Walk-through: refining a nanobody against an ArsR/SmtB-family metalloregulator

The target is a metalloregulatory transcription factor of the ArsR/SmtB family from Pseudomonadota; the sequence may be one domain of it. The binder is a nanobody of 120 residues.

Target sequence: MDKLDTINTLDALAQESRLDIFRLLVEKGPEGLMMGAIGERLGLPHATLSFHLDKLRQSGLIKYEKQGRAAIYRANYDALVGAIRYLSENCCKESHMSCRIEIKDKNCC
Starting nanobody: QVQLQESGGGLVQAGGSLRLSCAASGSISGIFEMGWYRQAPGKQRELVAHSTIGGNTEYADSVKGRFTISRDNAKNTVYLQMNSLKPEDTAVYYCNADILGSDWGLTDYWGQGTQVTVSS

In silico complex, binder last:
């Protein structure tokens, strides 16, 4: 993940509803949630939810697939991990130290 | 329950410009995507441009830099500004929208098409 991708990822998360949506999908895991279920759980109107889901999708933080008329959304864990790694890479390089932010289960989700 | 109405087509000289409009009306809880496709005689329908509710745009390579899509969400309307038109842009242009219903279901709608003819 490069600098621009990281900026776009962080920008997508820098809004209350989008952060709530993303955390909900992370907690749900690989099965994901239908758009209607997200809207019901978060109390968001149709157009508002659709707008925020589209912003998150553009950043690569979430994906969806259509199953009939239903849209099923899930978090993209690799995009999350990629942003965290970019932010923490070369930690303490100028002090000639090796440090890493630990991600305990890379194969999660 | 949803109707798409195109306007703005016609005959234009090569190098000229046209602006297409497409208005959606009816029972609409949200417009997920709106855009333009075109079909020339004897060819497959192809994407020209589309815009998402979140403001992302996509263009066919053949129209990049010449065409601009825009949306007015308050009017449920999408526009296609077509500049530097070429004879190969001659086609029927169709409006398309993927519309969110009150049941959270997505349904695809098409307009009847508007003819664009570019003379050399």
């Amino acid at each position: 993940m490069d600098k621009l991708d990281t900026i776009n990822t962080l920008d997508a998360l820098a809004q209350e509803s989008r952060l709530d949506i993303f955390r909900l999908l992370v907690e749900k895991g690989p099965e994901g949630l239908m758009m209607g279920a997200i809207g019901e759980r978060l109390g968001l109107p149709h157009a508002t939810l659709s707008f925020h889901l589209d912003k998150l999708r553009q950043s690569g933080l979430i994906k969806y697939e259509k199953q009939g008329r239903a849209a099923i959304y899930r978090a993209n864990y690799d995009a999350l991990v990629g942003a965290i790694r970019y932010l923490s890479e070369n930690c303490c390089k100028e002090s000639h130290m090796s440090c890493r932010i630990e991600i305990k289960d890379k194969n999660c989700c | 329950q949803v109707q798409l109405q195109e306007s703005g087509g016609g005959l234009v000289q090569a190098g000229g410009s046209l602006r297409l409009s497409c208005a959606a009306s009816g029972s609409i809880s949200g417009i997920f995507e709106m855009g333009w496709y075109r079909q020339a005689p004897g060819k497959q329908r192809e994407l020209v441009a589309h815009s998402t509710i979140g403001g992302n745009t996509e263009y066919a390579d053949s129209v990049k830099g010449r065409f601009t899509i825009s949306r007015d969400n308050a009017k449920n309307t999408v526009y296609l500004q077509m500049n530097s038109l070429k004879p190969e842009d001659t086609a029927v242009y169709y409006c398309n929208a993927d519309i969110l219903g009150s049941d959270w279901g997505l349904t695809d709608y098409w307009g009847q098409g508007t003819q664009v003819t570019v003379s050399s």

Numbering runs sequentially along each chain as shown, not by an antibody scheme. The structures and binding outcomes here are all computed, none measured, and experiments would be needed to confirm them.

The target site mixes greasy and charged surface. M35, G36, G39, H46, A47, L49, S50 and F51 offer mostly packing surface, D54, K55, R57 and Q58 form a polar stretch, and K66, R69, A70 and A71 lie on or beside the strands. In the starting model, the binder's CDR3 does most of the work: W104 packs across target M35, G36, G39, H46 and L49, L100 packs on M35 and H46, and D98 and D103 form salt bridges with K66 and R69. CDR2 faces D54 and its neighbors, while CDR1 adds F32 against M35, S50 and Y64.

1. Variant N56Y, G101S, L106E in the binder is expected to lower affinity for the target sharply, so the start remains the running best. In the start, N56 packs on target Q58, G101 only grazes H46, and L106 packs on K66 while pairing backbone to backbone with R69. The variant has no reliably modelled interface. Losing L106's greasy packing may contribute, but the three mutations cannot be separated.

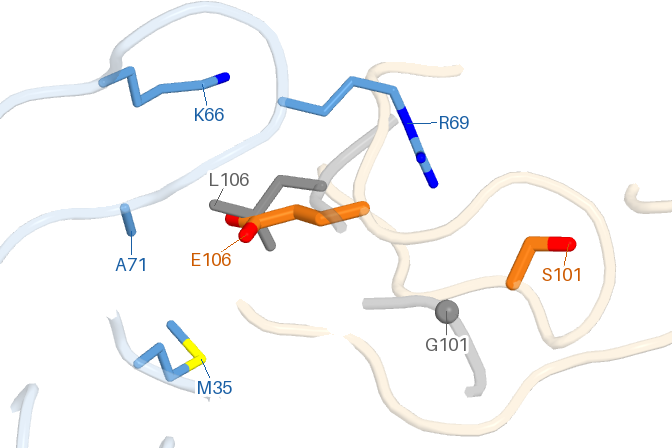
L106E and G101S laid onto the earlier design's pose, near target M35, K66, R69 and A71, with old side chains gray, new ones orange and target residues blue. Each close-up shows one of several predicted models, with close polar atoms joined by dashes; the discussion ignores those that don't recur across predictions.

2. Variant L100N, G105W is annotated as strongly affinity-lowering by prediction, and the running best is unchanged. L100 packs on target M35 and H46, whereas G105 makes only slight contact with R69. No dependable placement emerges for either new side chain. Polar N100 is probably a poor substitute for leucine on the greasy face of M35, though bulky W105 may also be at fault.

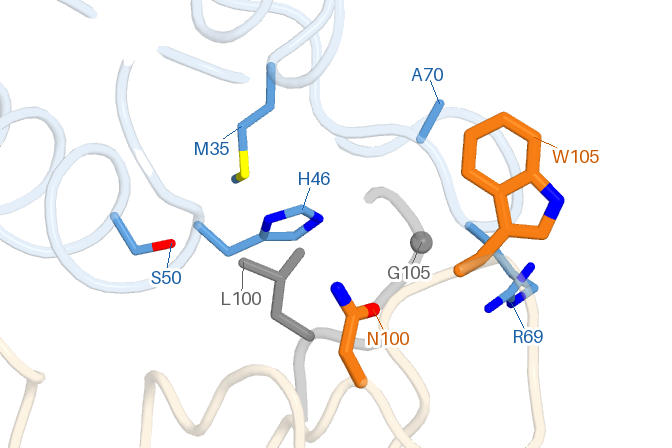
L100N and G105W laid onto the earlier design's pose, with target M35, H46, S50, R69 and A70.

3. Against the running best, F32G, G55K, L106T is predicted to leave the binder a much poorer binder; the start is kept again. F32 packs on target M35, S50 and Y64, L106 packs on K66, and G55 sits lightly against D54. The model cannot settle on contacts for the replacements. Two greasy side chains shrink or turn polar at once, a plausible reason for the loss, but K55 is not cleared.

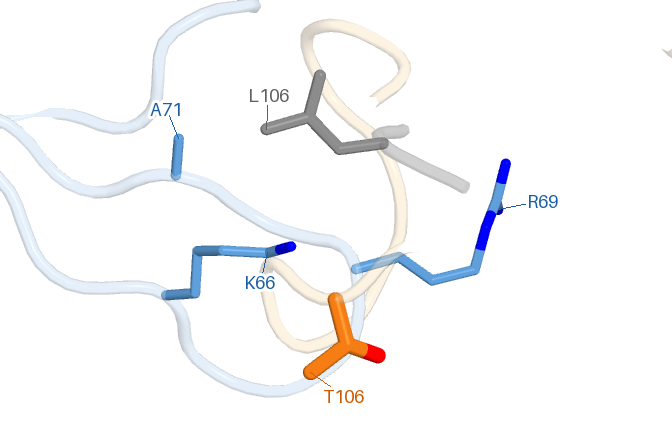
L106T laid onto the earlier design's pose, beside target K66, R69 and A71.

4. If the binder takes on F32L, S102G, its engagement with the target will likely be enhanced, and this variant becomes the running best. L32 keeps the packing on target M35 but gives up S50 and Y64. G102 keeps the backbone hydrogen bond to H46 that S102 made. No contact is gained, so the contacts do not explain the improvement, and neither mutation can be credited alone.

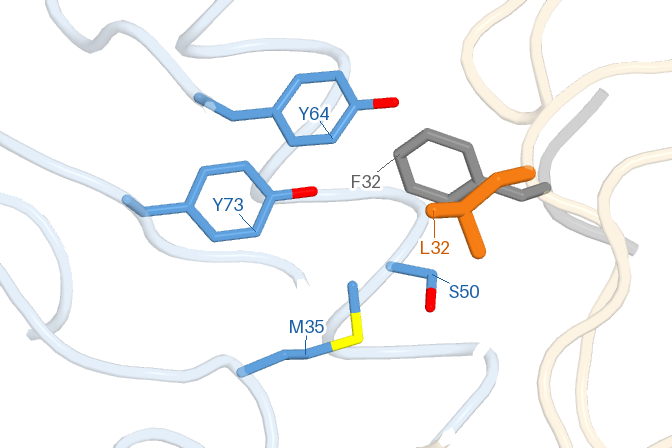
F32L in CDR1, with target M35, S50, Y64 and Y73.

5. Against the running best, G101Q, W104T likely loses on binding by a wide margin, and the design from paragraph 4 stays. W104 spreads over target M35, G36, G39, H46 and L49; G101 just brushes H46. With both changed, the interface is no longer predicted with confidence. Threonine is far too small to cover tryptophan's surface, which may explain much of the loss, although Q101 arrives with it.

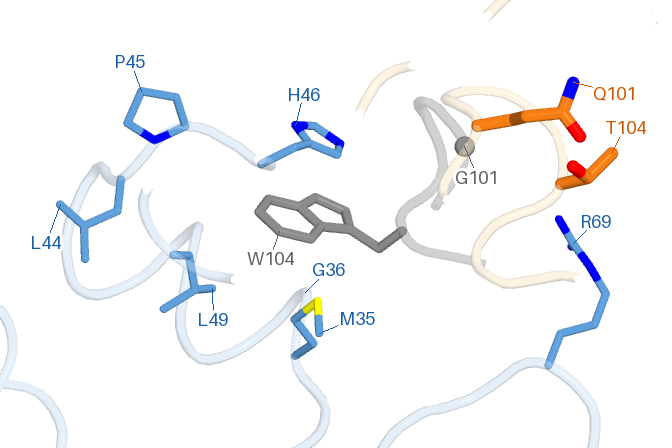
W104T and G101Q laid onto the earlier design's pose, among target M35, G36, L44, P45, H46, L49 and R69.

6. Modeling suggests that, upon N56D, G105L, L106V, the binder gains affinity for the target, and the triple mutant is carried forward. D56 keeps N56's packing on target Q58 and adds a salt bridge with R57. L105 now packs on R69, where G105 made only slight contact. V106 retains packing on K66 and the backbone pairing with R69, but loses A71. The added charge pairing and packing plausibly help, with the credit shared among the three.

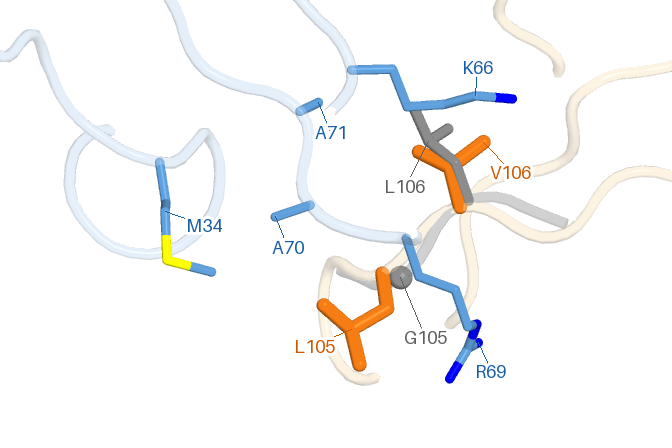
L106V and G105L in CDR3, with target M34, K66, R69, A70 and A71.

7. Variant S29D, L100K, D103S in the binder is expected to lower affinity for the target severely, leaving the running best in place. S29 packs on target H46, L100 on M35 and H46, and D103 forms a salt bridge with R69. None of the replacements has a trustworthy modelled contact. Swapping leucine for charged lysine and removing D103's charge are both plausible causes, and nothing here separates them.

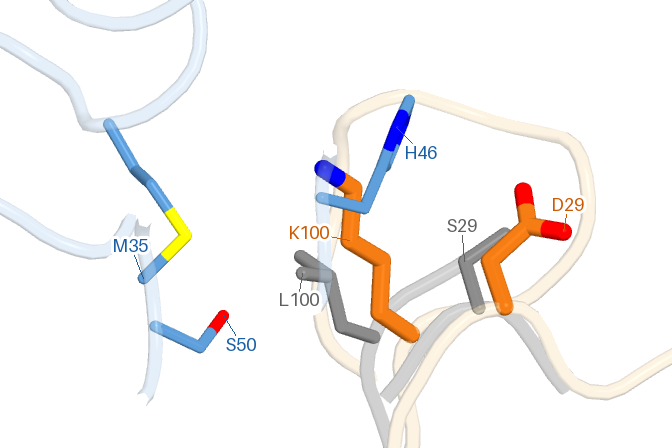
L100K and S29D laid onto the earlier design's pose, with target M35, H46 and S50.

8. Variant G54E, L100S is annotated as strongly affinity-lowering by prediction, and is set aside. G54 offers backbone hydrogen bonds to target D54, K55 and Q58, while L100 packs on M35 and H46. Neither set of contacts is recovered with confidence. E54 would bring negative charge close to the target's own D54, and S100 gives up greasy surface; either could hurt.

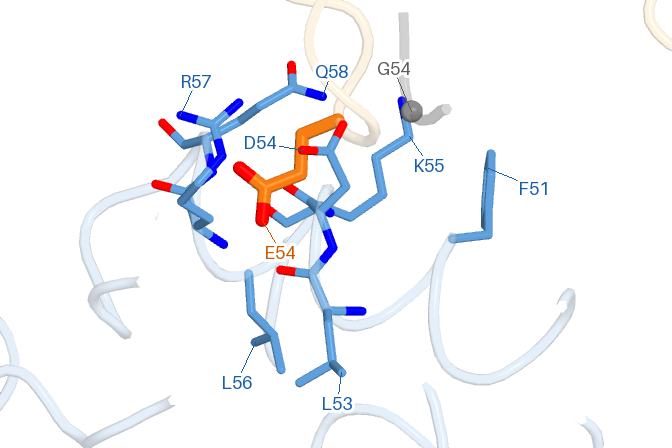
G54E laid onto the earlier design's pose, facing target F51, L53, D54, K55, L56, R57 and Q58.

9. Against the running best, L100F, G102S, W104Y is predicted to leave the binder a much poorer binder, so the design from paragraph 6 stands. Before the change, L100 packs on target M35 and H46, G102 bonds to H46 through its backbone, and W104 covers its five-residue patch. Afterward no clear interface is predicted. The new side chains at 100 and 104 are still aromatic, so loss of greasy character is not the obvious reason; altered size and shape may matter.

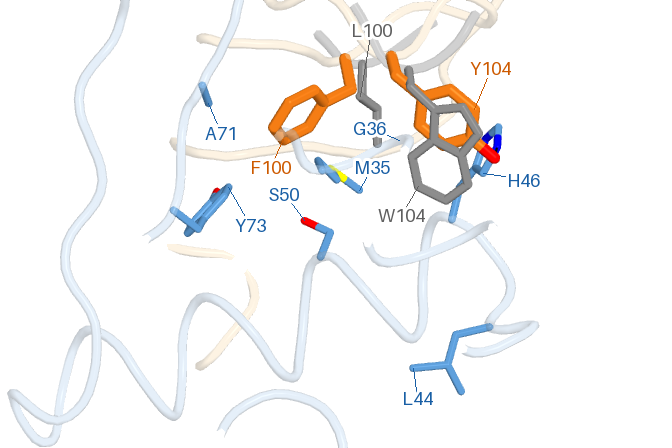
W104Y and L100F in CDR3, with target M35, G36, L44, H46, S50, A71 and Y73.

10. If the binder takes on I53Y, D98G, its engagement with the target will likely be badly impaired, and the running best holds. I53 packs on target S50, F51 and D54, and D98 forms a salt bridge with K66. Both contacts drop out of confident view. G98 has no side chain to pair with K66, a likely cost, but the larger Y53 may contribute too.

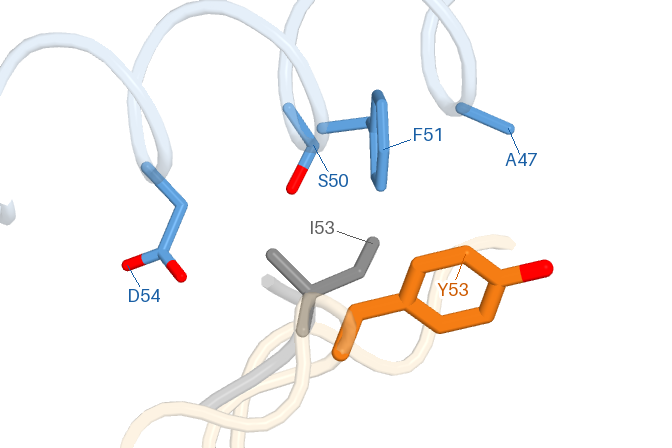
I53Y in CDR2, with target A47, S50, F51 and D54.

11. Against the running best, L32F, G55R, L100A likely loses on binding by a large margin and is not kept. L32 packs on target M35, G55 lies lightly against D54 and Q58, and L100 packs on M35 and H46. The variant's own contacts cannot be assigned reliably. A100 keeps the greasy character but is much smaller, so lost packing is one possible reason; F32 and R55 cloud the picture.

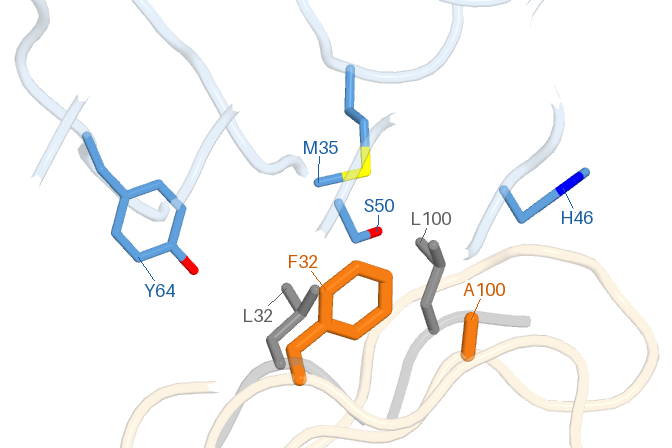
L32F and L100A laid onto the earlier design's pose, near target M35, H46, S50 and Y64.

12. Modeling suggests that, upon G54N, L105M, the binder loses much of its affinity for the target, and the running best does not move. G54 contributes backbone hydrogen bonds to target D54, K55 and Q58, and L105 packs on R69. Neither replacement is placed with confidence. M105 is still greasy, so the larger, polar N54 is the easier suspect, though this pair cannot prove it.

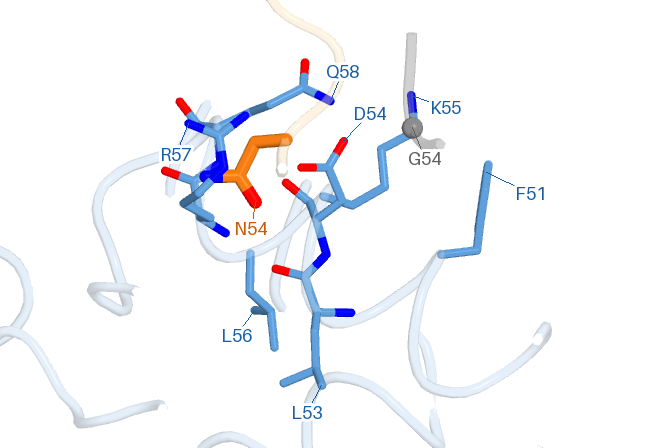
G54N laid onto the earlier design's pose, with target F51, L53, D54, K55, L56, R57 and Q58.

13. Variant G30S, G54A in the binder is expected to raise affinity for the target, and it becomes the running best. S30 packs on target A47 and hydrogen-bonds to S50, where G30 had no steady contact. A54 packs on F51, D54 and K55 and keeps backbone hydrogen bonds to D54 and Q58, though not to K55. L32 loses its packing on M35. The new contacts from two small side chains plausibly outweigh that, but the gain belongs to the pair.

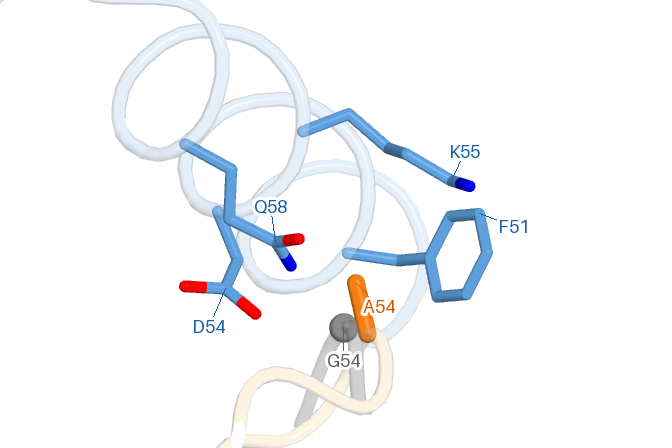
G54A in CDR2, beside target F51, D54, K55 and Q58.

14. Variant G55S, W104L is annotated as strongly affinity-lowering by prediction, and the running best is retained. G55 sits lightly near target D54 and Q58; W104 packs on M35, G36, G39, H46 and L49. No firm interface is modelled after the change. L104 is greasy but smaller than tryptophan and not aromatic, so reduced coverage is a reasonable inference, with S55 a lesser unknown.

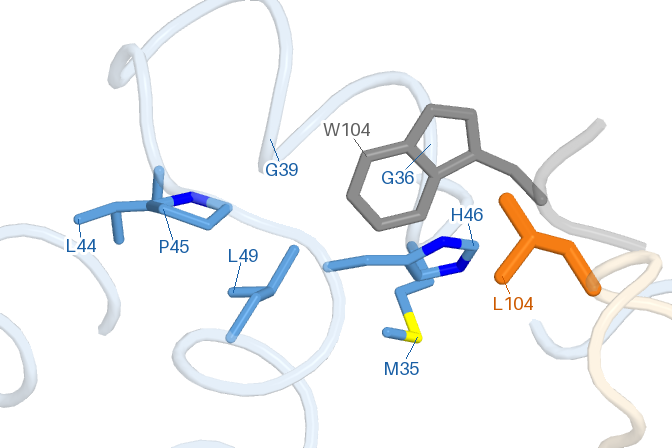
W104L in CDR3, with target M35, G36, G39, L44, P45, H46 and L49.

15. Against the running best, D56L, V106Y is predicted to leave the binder a poorer binder, and the design from paragraph 13 stays. L56 still packs on target Q58 but cannot keep D56's salt bridge with R57. Y106 gains packing on M35 and A71 while holding K66 and the backbone bonds to R69. L105 also picks up A70, and T52 loses packing on D54. The missing charge pair may outweigh the extra packing.

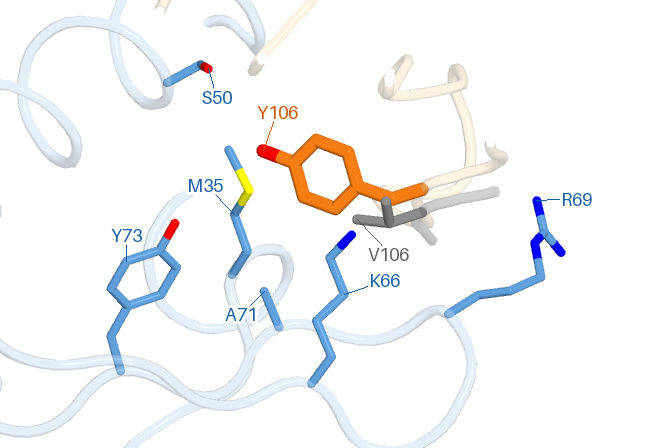
V106Y in CDR3, with target M35, S50, K66, R69, A71 and Y73.

16. If the binder takes on E33Y, V106I, its engagement with the target will likely be preserved, about level with the running best, which is kept. E33 only skims target Y64, and Y33 has no steady contact. I106 holds K66 and the backbone bonds to R69, and adds A71. D103 loses its salt bridge with R69. The gain and the loss may roughly cancel.

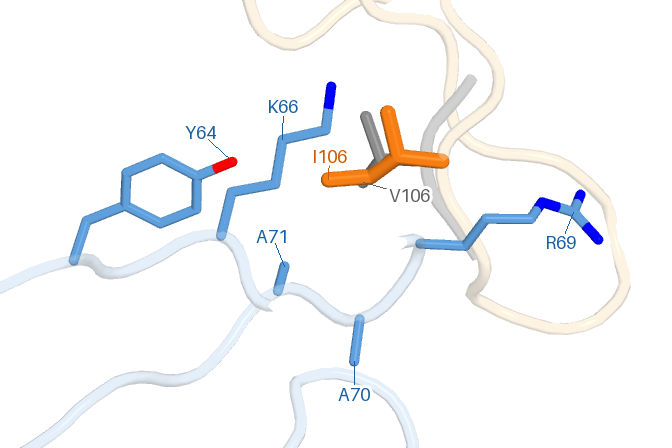
V106I in CDR3, with target Y64, K66, R69, A70 and A71.

17. Against the running best, S30R, D103N likely loses on binding heavily, so nothing changes. S30 packs on target A47 and hydrogen-bonds to S50; D103 forms a salt bridge with R69. Neither contact is confidently retained. R30 is much bulkier than serine, and N103 lacks the charge to pair with R69. Either could contribute.

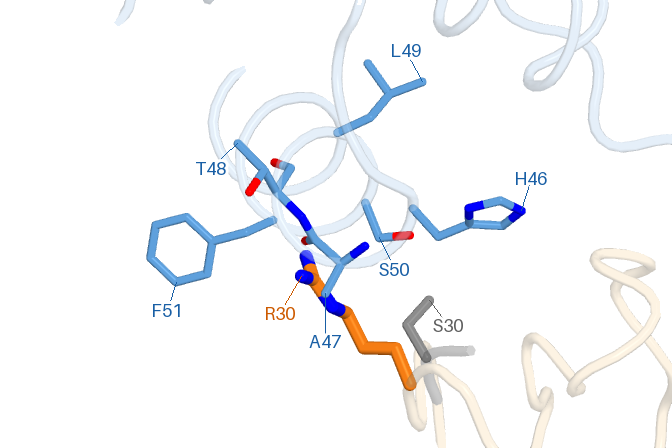
S30R laid onto the earlier design's pose, near target H46, A47, T48, L49, S50 and F51.

18. Modeling suggests that, upon S30G, G102M, the binder loses affinity for the target, and the running best remains. G30 gives up S30's contacts with target A47 and S50. M102 keeps the backbone hydrogen bond to H46 and packs on it as well; L32 regains M35, and G101 gains a backbone hydrogen bond to H46. The loss of S30's contacts may matter more than these gains, but M102 is not excluded as a cause.

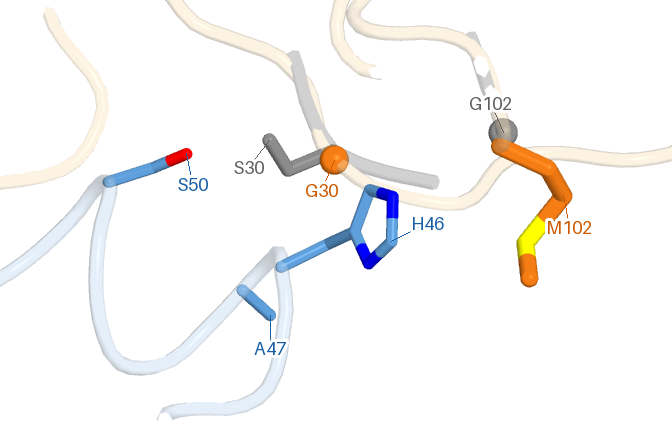
S30G and G102M, with target H46, A47 and S50.

The overall best is the design from paragraph 13. It carries G30S, F32L, G54A, N56D, S102G, G105L and L106V, and is predicted to bind far better than the start.

Final nanobody: QVQLQESGGGLVQAGGSLRLSCAASGSISSILEMGWYRQAPGKQRELVAHSTIAGDTEYADSVKGRFTISRDNAKNTVYLQMNSLKPEDTAVYYCNADILGGDWLVTDYWGQGTQVTVSS

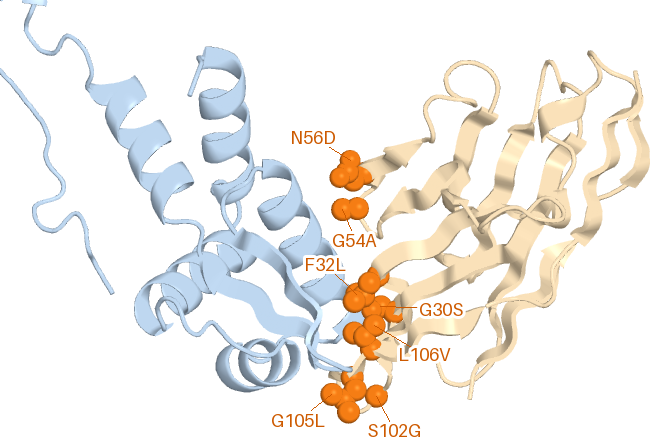
The whole final complex, with the target pale blue, the binder pale orange and the side chains that differ from the start shown as orange spheres.

What this target wants from a binder, so far as the predictions show, is a greasy CDR3 core framed by well-placed charge. They favor keeping W104 over target M35, G36, G39, H46 and L49: threonine, tyrosine and leucine all appear in failed variants. They likewise favor L100 against M35 and H46, where polar, charged, smaller and aromatic replacements all accompany large losses. Every one of those variants carried other mutations, so the evidence is consistent rather than conclusive.

Around that core, acids suit the target's basic residues: D98 faces K66, D103 faces R69 and D56 faces R57. D103's bridge may be less critical, since its loss in paragraph 16 comes with no predicted drop. Position 106 favors valine or isoleucine beside K66, while glutamate and threonine appear only in failures. L105 packing on R69 belongs to an improved design, but its separate value is untested.

Small side chains look best where CDR1 and CDR2 meet the target: S30 by A47 and S50, and A54 by F51, D54 and K55. The predictions advise against larger polar or charged residues at 54, and against arginine at 30. Glycine at 102 is a sensible default, with its backbone bonded to H46, though its own contribution was never isolated.